Reading a Helical Minibinder Against a Solimonas DUF305 Protein, One Mutation at a Time

The target was a DUF305 domain-containing protein from Solimonas, and the sequence shown may be only one domain of it. The binder was a minibinder of 75 residues, built from three helices.

Target sequence: MKRISMLLAATLCAFGAFAADPLAQAPDQEFFDKAAVAGMFEVQSSEIALQLGSDPAIKSFAQMMVTDHSAANAKLKSLALAKGVMLPTGLDKDHQAKLEKLKAAKPGKEFDETYADLMEDGHDDAVQLFEKASKKAKDKDVQKLAAETLPTLKHHSEKAEKLDKKRVAP

Starting binder sequence: QSEDEEFAKYWSEYDKIFDGMSKEQQEKVYDRIRKAAKKLKKENGDDDGTSLAFLKKVFKVAFAAIMEVLEEDKQ

In silico complex, binder last:
Amino acid sequence: MKRISMLLAATLCAFGAFAADPLAQAPDQEFFDKAAVAGMFEVQSSEIALQLGSDPAIKSFAQMMVTDHSAANAKLKSLALAKGVMLPTGLDKDHQAKLEKLKAAKPGKEFDETYADLMEDGHDDAVQLFEKASKKAKDKDVQKLAAETLPTLKHHSEKAEKLDKKRVAP
Amino acid sequence: QSEDEEFAKYWSEYDKIFDGMSKEQQEKVYDRIRKAAKKLKKENGDDDGTSLAFLKKVFKVAFAAIMEVLEEDKQ
């Protein structure tokens, strides 16, 4: 049975009709959208850093991002589908621009610093997003998923901050 | 390691196939998943919707939906 796609005007580029509506169905829809886009960005940017990063600490951090966010993204996707929530399939404009900025950075110190800065900013935002959802999401499973993910995000945020300050464990 | 890393690999395979589908095919997949998700929610009741066992059931439904749409479009 067709739902939102019955609006022919909504088929402009894809099912992206949800893109600009912050008042969609529920606060949990906003959580799912933001978490999905952030998670895709964390994985995609970190895959680039595995290839183009110079500092071993940067590459070690990038591997952790790919591993942990791929696992978190899989759980988020399964939960969204179980709740009838459709997730974006690609980055939004802002995260795409961040990805292009990273790709354009000169290999070496410039690339590593650009990546570390993006990871610090992204994880500060993710901690705030998941902390709010863990307390205020309408769906109890969303609250639980957010609470279970939050320690990992806080650990990532702490490590990203140390990368920017060049504080590396022996 | 673990089951979480293996589960992520299952979704990675799904994504490779899904991302290669046309927009029309993707819409058909979503419609099938939406119908099946209503059934899964009813069967799961008040049980933990974040358990890996339940989330794996959701994956199986999603993957079946992809395979069914691909099979339909061969005809």

The binding changes described here are a computer model's predictions, as are the structures; none of them was observed in an experiment.

In the starting model, the binder sat on a helical face of the target, running from T67 to K83 and across to D141 through E148, with M86 in a nearby loop. Binder helix 1 did much of the work. Its W11 lay against target residues A74, K77, S78 and L81 and hydrogen-bonded to S78. F7 lay against A74 and S78, A8 against S70, and E5 against T67. Two acids paired with target lysines: D4 with K75, and D15 with K77.

Binder helix 2 placed Y30 on M86, I33 on L81 and A37 on A82, with K41 near the like-charged K83. In the loop before helix 3, D48 formed a salt bridge with K144 while lying close to the acidic D141. G49 made a backbone hydrogen bond to D141, and T50 touched D141, K144 and L145. On helix 3, L55 and V58 covered S78 and its neighbors, and F54 reached A82. So the target offered small and greasy side chains ringed by lysines, with an acidic patch at one edge. That starting design was the first lead.

The first mutant combined E5A, D31K and A62L. Its engagement with the target likely faded, and sharply. E5 had rested on T67, D31 had touched nothing steadily, and A62 had only grazed L81. The model gave no trustworthy placement for the mutant, so its new contacts can't be read. One plausible factor is that D31K put a positive charge on a binder facing many lysines, but the three mutations were not separated. The starting design remained the current lead.

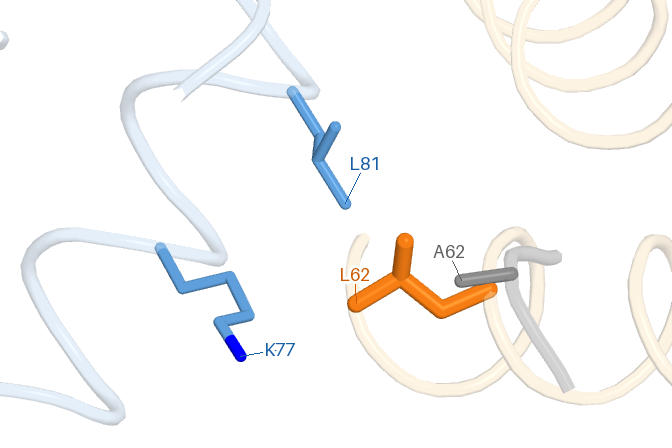
A62L in close-up, with the old side chain gray, the new one orange and target residues K77 and L81 blue, the mutant laid onto the earlier design's pose. Dashes in these pictures mark polar contacts in a single prediction; some don't hold up in repeat predictions, and the text doesn't count them.

Next came E27K with A62F. For this pair, the model expected binding to fall a long way. Residue 27, on helix 2, had no steady target contact before or after. F62, on helix 3, settled on L81, where A62 had made only slight contact. W11 gained a hydrogen bond to the backbone of A74, D15 lay against K77 and Y30 reached L81, while F7 lost S78. That is mostly a list of gains, so the contacts don't explain the predicted drop. The lead was unchanged.

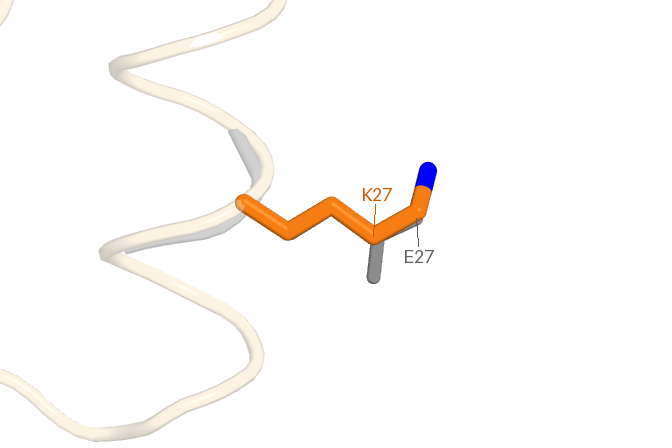
E27K in close-up, with the old binder laid onto the new pose and no target residue close enough to be drawn.

The third mutant carried A8Y and K38E. The call, as a prediction: much worse. A8 sat on helix 1 against S70, and K38, on helix 2, had no steady partner. No dependable pose came back for the mutant. Tyrosine is far bulkier than alanine, so crowding near S70 may have contributed, though K38E changed at the same time. The starting design was kept.

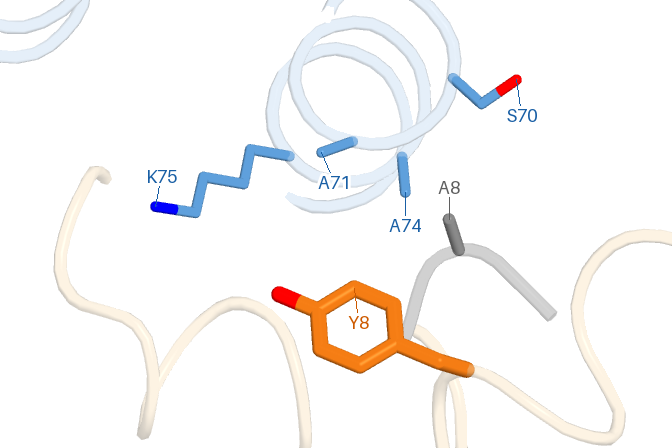
A8Y in close-up, with target residues S70, A71, A74 and K75, the mutant laid onto the earlier design's pose.

V58S was tested alone. Its predicted binding outcome, with the current lead as the point of comparison, was a large loss. V58 sat on helix 3 and touched S78 and A82. S58 kept S78 but let go of A82, and A37 on helix 2 lost A82 as well. W11 gained a hydrogen bond to the backbone of A74, which evidently did not compensate in the model. The likely reason is that serine is smaller and more polar than valine, and so a poorer match for the greasy A82. The lead did not change.

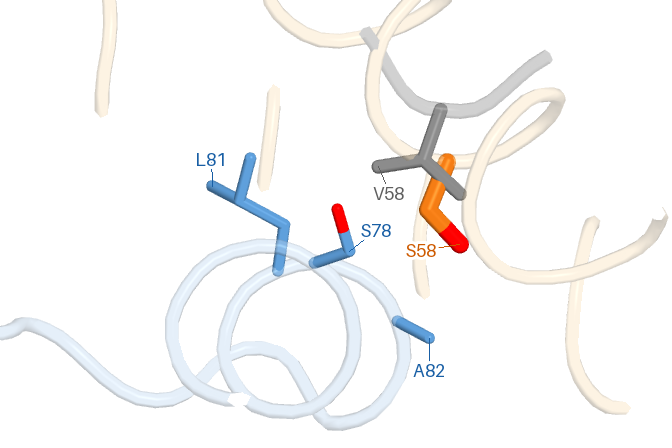
V58S in close-up, with target residues S78, L81 and A82.

D31N, D46Q and D48N were made together. With them, the predicted affinity of the binder for the target fell steeply. D48 was the residue with the clear role, its salt bridge to K144; D46 only brushed K140, and D31 touched nothing steadily. The mutant's pose was too uncertain to interpret. All three mutations removed a negative charge, which would be expected to weaken attraction to the lysines, but no single one can be blamed. The starting design stayed in place.

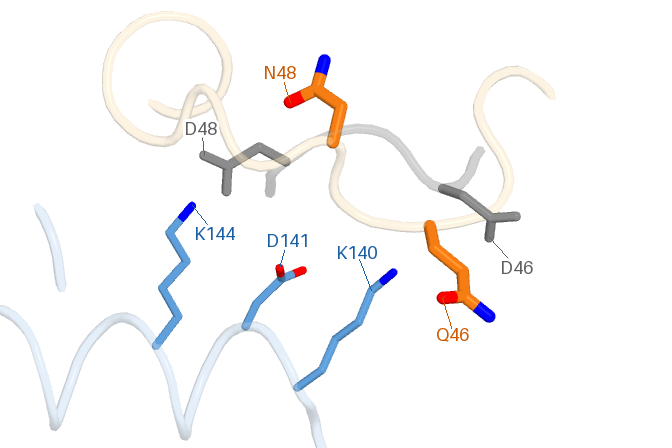
D48N and D46Q in close-up, with target residues K140, D141 and K144, the mutant laid onto the earlier design's pose.

Then F18H, Q26M and D46S. Relative to the current lead, predicted binding deteriorated badly. F18, near the end of helix 1, had only skimmed T89, and H18 did the same. Residue 26 made no steady contact in either form, and S46 lost the faint touch on K140. Elsewhere F7 let go of S78, while W11 picked up the backbone of A74. These are small changes, and they don't account for so large a predicted loss. The lead held.

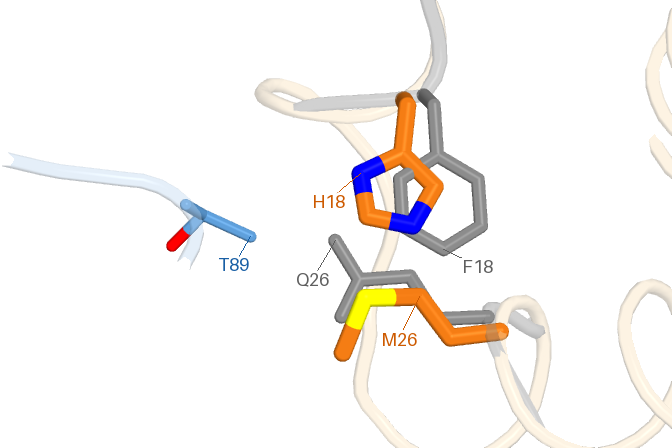
F18H and Q26M in close-up, with target residue T89, the old binder laid onto the new pose.

The following mutant paired F7W with Y30F. Its engagement with the target likely weakened, again by a wide margin. F7 had covered A74 and S78 from helix 1, and Y30 had covered M86 from helix 2. The model could not place the mutant with any certainty. Tryptophan is larger than phenylalanine and may have been too big for that spot, but Y30F also removed a hydroxyl, and the two were never tried apart. The starting design was still the lead.

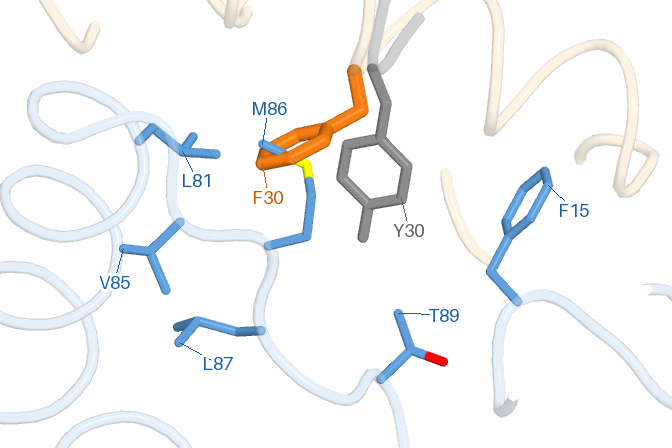
Y30F in close-up, with target residues F15, L81, V85, M86, L87 and T89, the mutant laid onto the earlier design's pose.

E5Q came together with T50S. For this mutant, the model expected binding to rise. Q5 kept its contact with T67. S50, in the loop, held on to D141 but gave up K144 and L145. Y30 gained L81, F54 lost A82, and D48 now lay near the like-charged E148. With contacts both won and lost, the interface doesn't explain the predicted gain, nor does it say which mutation mattered. Both were carried forward, and this became the current lead.

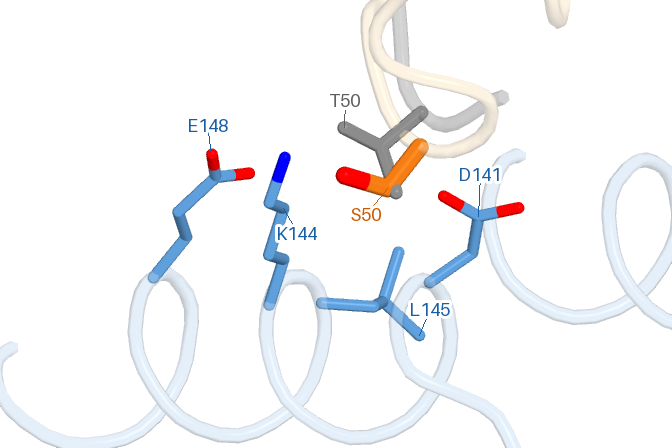
T50S in close-up, with target residues D141, K144, L145 and E148.

On that new lead, L55H and V58I were introduced on helix 3. The call from the model: much worse. I58 kept both of V58's contacts, S78 and A82. H55 still touched S78 and L79 and hydrogen-bonded to S78, now through its side chain, but it lost K75 and the backbone hydrogen bond that L55 had made. W11 lost its bond to S78, and G49 lost its bond to D141. Swapping greasy leucine for polar histidine is the likelier culprit, though this test didn't isolate it. Neither mutation was kept.

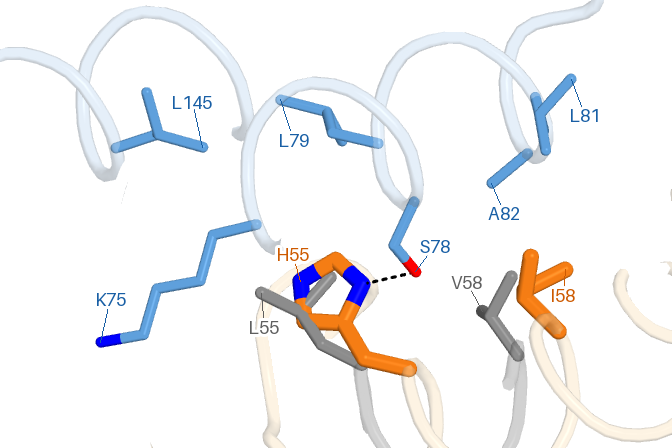
L55H and V58I in close-up, with target residues K75, S78, L79, L81, A82 and L145.

F7Q, A37D and G49R followed. Measured against the current lead, the predicted outcome was a heavy loss. In the lead, F7 lay against A74, K75 and S78, A37 sat on A82, and G49 bonded to D141 through its backbone. The mutant had no pose solid enough to read. Two greasy contacts had been replaced by polar or charged side chains, which probably suited A74 and A82 poorly, but the three effects can't be divided. The lead stayed with E5Q and T50S.

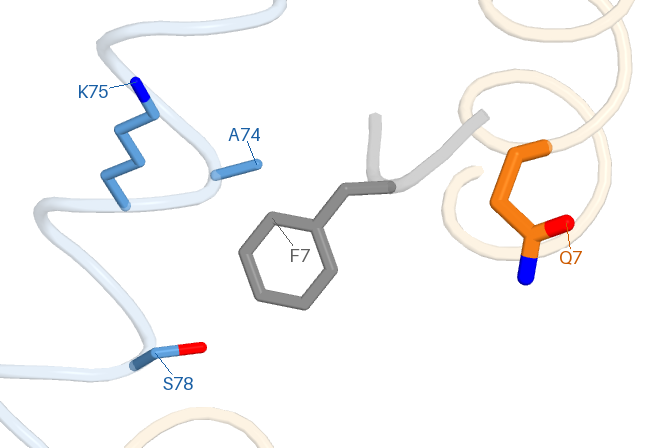
F7Q in close-up, with target residues A74, K75 and S78, the mutant laid onto the earlier design's pose.

D15H and A37G were next. With them, predicted affinity for the target dropped dramatically. D15, on helix 1, had formed the salt bridge with K77, and A37 had covered A82. The mutant's pose was again unreliable. Histidine lacks the negative charge that paired with K77, which is a reasonable partial explanation, while glycine removed what little side chain A37 had. The lead was unchanged.

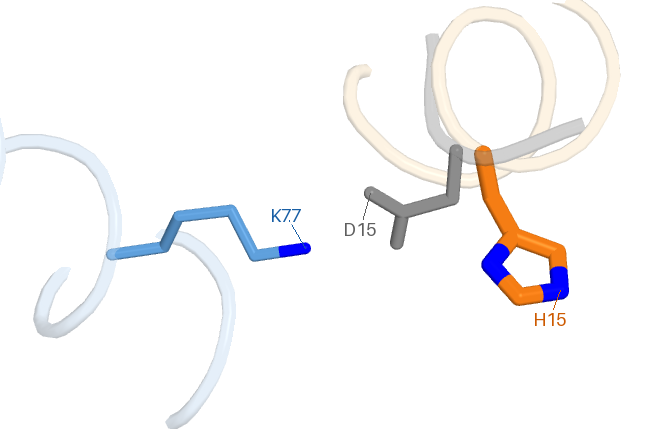
D15H in close-up, with target residue K77, the mutant laid onto the earlier design's pose.

A37I was made alone. Relative to the current lead, predicted binding improved. I37 stayed on A82, and the surroundings rearranged: K41 hydrogen-bonded through its side chain to the backbone of A82, and W11 did likewise with the backbone of A74. V58 traded A82 for L81, while Y30 and I33 both lost L81. A larger greasy side chain probably covered A82 better than alanine had. A37I was carried forward in a new lead.

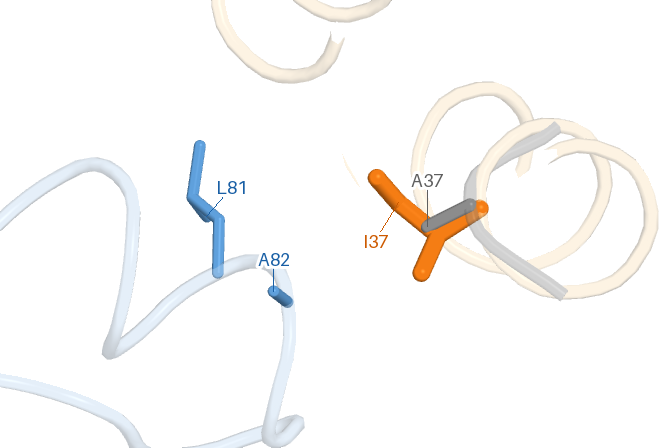
A37I in close-up, with target residues L81 and A82, the old binder laid onto the new pose.

I17V was another single mutation. Its engagement with the target likely remained steady. Residue 17, on helix 1, had no steady target contact in either form, and valine is only slightly smaller than isoleucine, so a quiet result is easy to accept. The lead kept I17.

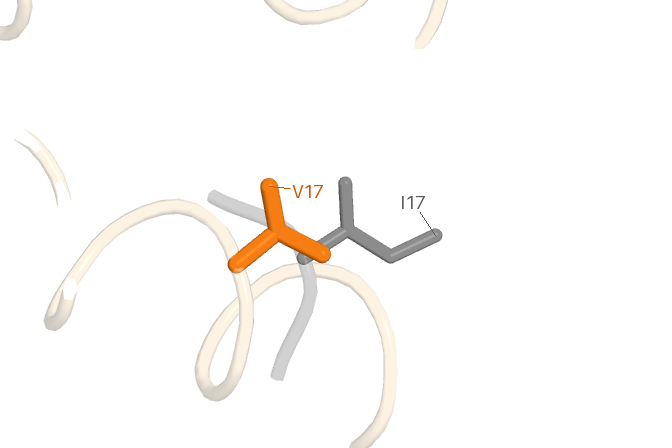
I17V in close-up, with no target residue close enough to be drawn.

F7L went in by itself. The model expected binding to hold. L7 kept A74 and K75 but lost S78, and W11 lost its bond to the backbone of A74. In return, D4 lay against K75 and I33 returned to L81. Leucine is greasy like phenylalanine, which may be why it was tolerated without the aromatic ring. The lead kept F7.

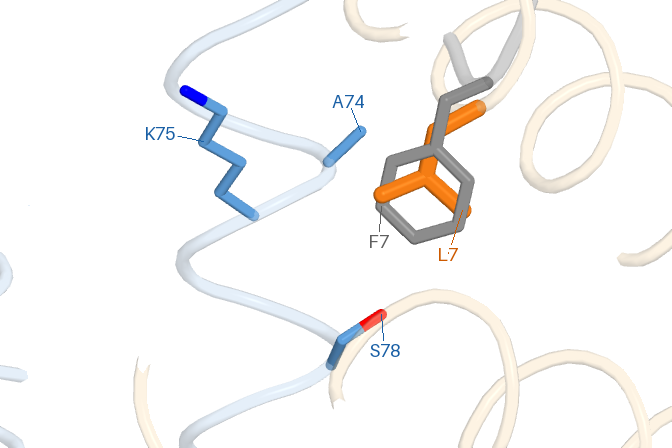
F7L in close-up, with target residues A74, K75 and S78.

F7L was then made again, this time with D31A and G49Q. The model's call: better. L7 once more held A74 and K75, and W11 lost the backbone of A74. A31 touched nothing, as D31 had. The visible change was in the loop, where Q49 kept the backbone hydrogen bond to D141, lay against that residue, and added a hydrogen bond to K83. Since F7L alone had been neutral, the gain probably depended on the other two. Q49's polar side chain is the more visible candidate, but D31A was not ruled out. All three entered the current lead.

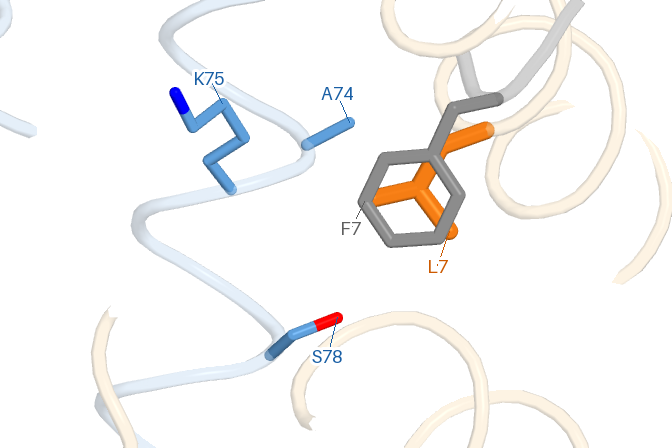
F7L in close-up within the triple mutant, with target residues A74, K75 and S78.

From there came L7E, R32M and K41V. Set beside the current lead, the predicted binding outcome was a severe loss. L7 had covered A74 and K75, K41 had hydrogen-bonded to the backbone of A82, and R32 had no steady contact. The mutant could not be placed with confidence. Valine cannot make K41's side-chain hydrogen bond, which may be part of the story, alongside a charge replacing the greasy L7. The lead stood.

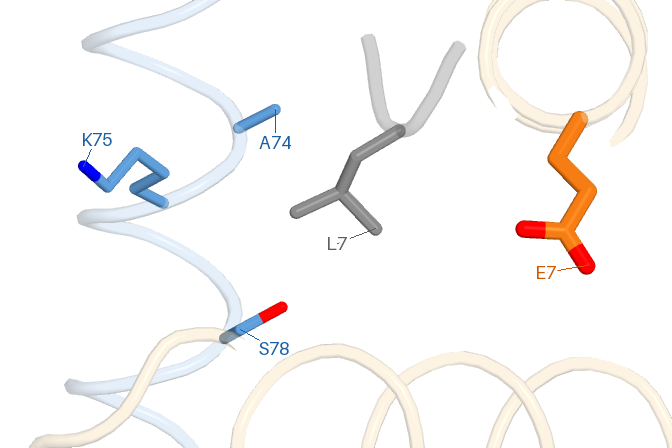
L7E in close-up, with target residues A74, K75 and S78, the mutant laid onto the earlier design's pose.

I33L was tested alone on helix 2. With it, predicted affinity for the target fell, though less drastically than in the severe cases. I33 had only grazed L81 in this lead, whereas L33 lay firmly against it, and F54 regained A82. Against that, W11 lost its packing on S78. The two residues have much the same size and greasiness, and the contacts give no clear reason for the drop. I33 was retained.

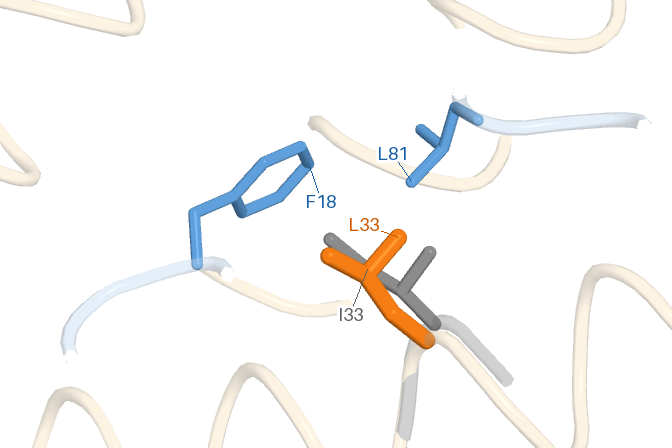
I33L in close-up, with target residues F18 and L81, the old binder laid onto the new pose.

Finally, I17V was repeated on the newer lead. Relative to it, predicted binding persisted unchanged. Residue 17 again had no steady target contact in either form, matching the earlier result in a slightly different background. I17 remained.

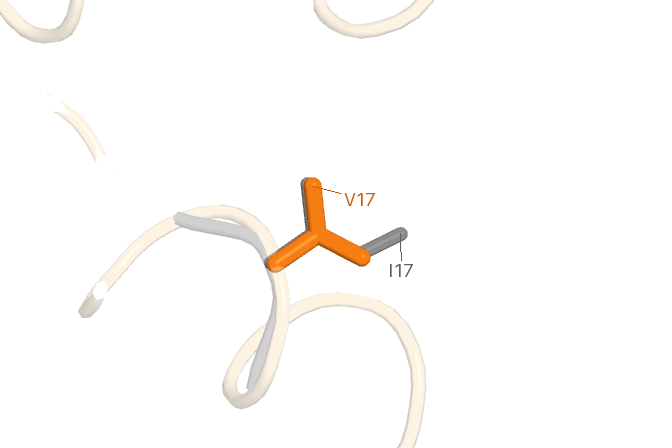
I17V in close-up, with the old binder laid onto the new pose and no target residue close enough to be drawn.

The best design overall was therefore the one carrying E5Q, F7L, D31A, A37I, G49Q and T50S. Its binding was predicted to be far stronger than that of the starting design, with a confidently modelled interface.

Final binder sequence: QSEDQELAKYWSEYDKIFDGMSKEQQEKVYARIRKAIKKLKKENGDDDQSSLAFLKKVFKVAFAAIMEVLEEDKQ

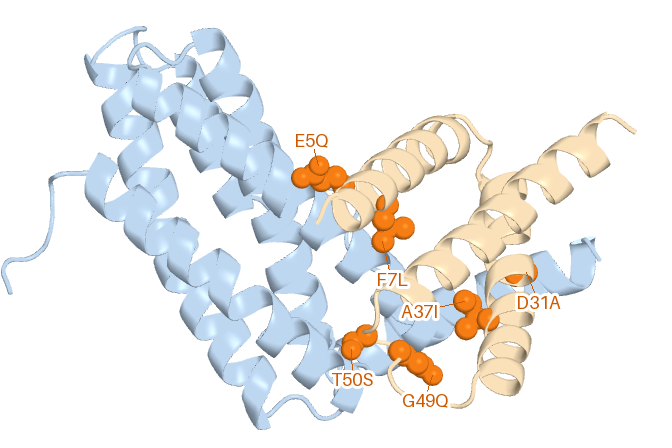
The whole final complex, with the target pale blue, the binder pale orange and the side chains that differ from the start shown as orange spheres.

What did this target want from a binder, as far as the predictions go? On helix 1, they favored W11 spread over A74, K77, S78 and L81, with its hydrogen bond to S78. Position 7 wanted a greasy side chain of moderate size over A74 and K75: phenylalanine and leucine were equivalent when tested alone, while tryptophan, glutamine and glutamate appeared only in combinations that did much worse. A small residue at position 8, against S70, looked prudent. D15 deserved its negative charge opposite K77, though its one replacement was tested alongside another mutation. Glutamine at position 5 kept the contact with T67 and belonged to a favorable pair.

On helix 2, the clearest lesson was at position 37, where isoleucine over A82 beat alanine in a test of its own. Aspartate and glycine there were found only in poor combinations. Isoleucine was also preferred to leucine at position 33, for reasons the contacts don't reveal. Y30 on M86 and K41 on the backbone of A82 were worth keeping, with the caution that each was altered only in company.

In the loop, glutamine at position 49 was promising because it reached both K83 and D141, and serine at 50 was acceptable beside D141 and L145; both arrived with other mutations. D48 had lost its salt bridge to K144 by the final model, so the case for its charge is weaker than it first looked. On helix 3, V58 should stay greasy, since serine alone was costly, and L55 is best left as leucine until histidine is tested by itself.

Two cautions remain. Stripping acids from the binder, or adding positive charge, often accompanied large predicted losses near these lysines, yet E5Q and D31A were part of favorable sets, so position matters. And more contact was not always better: enlarging A62 toward L81 appeared twice, each time in a mutant predicted to be much worse.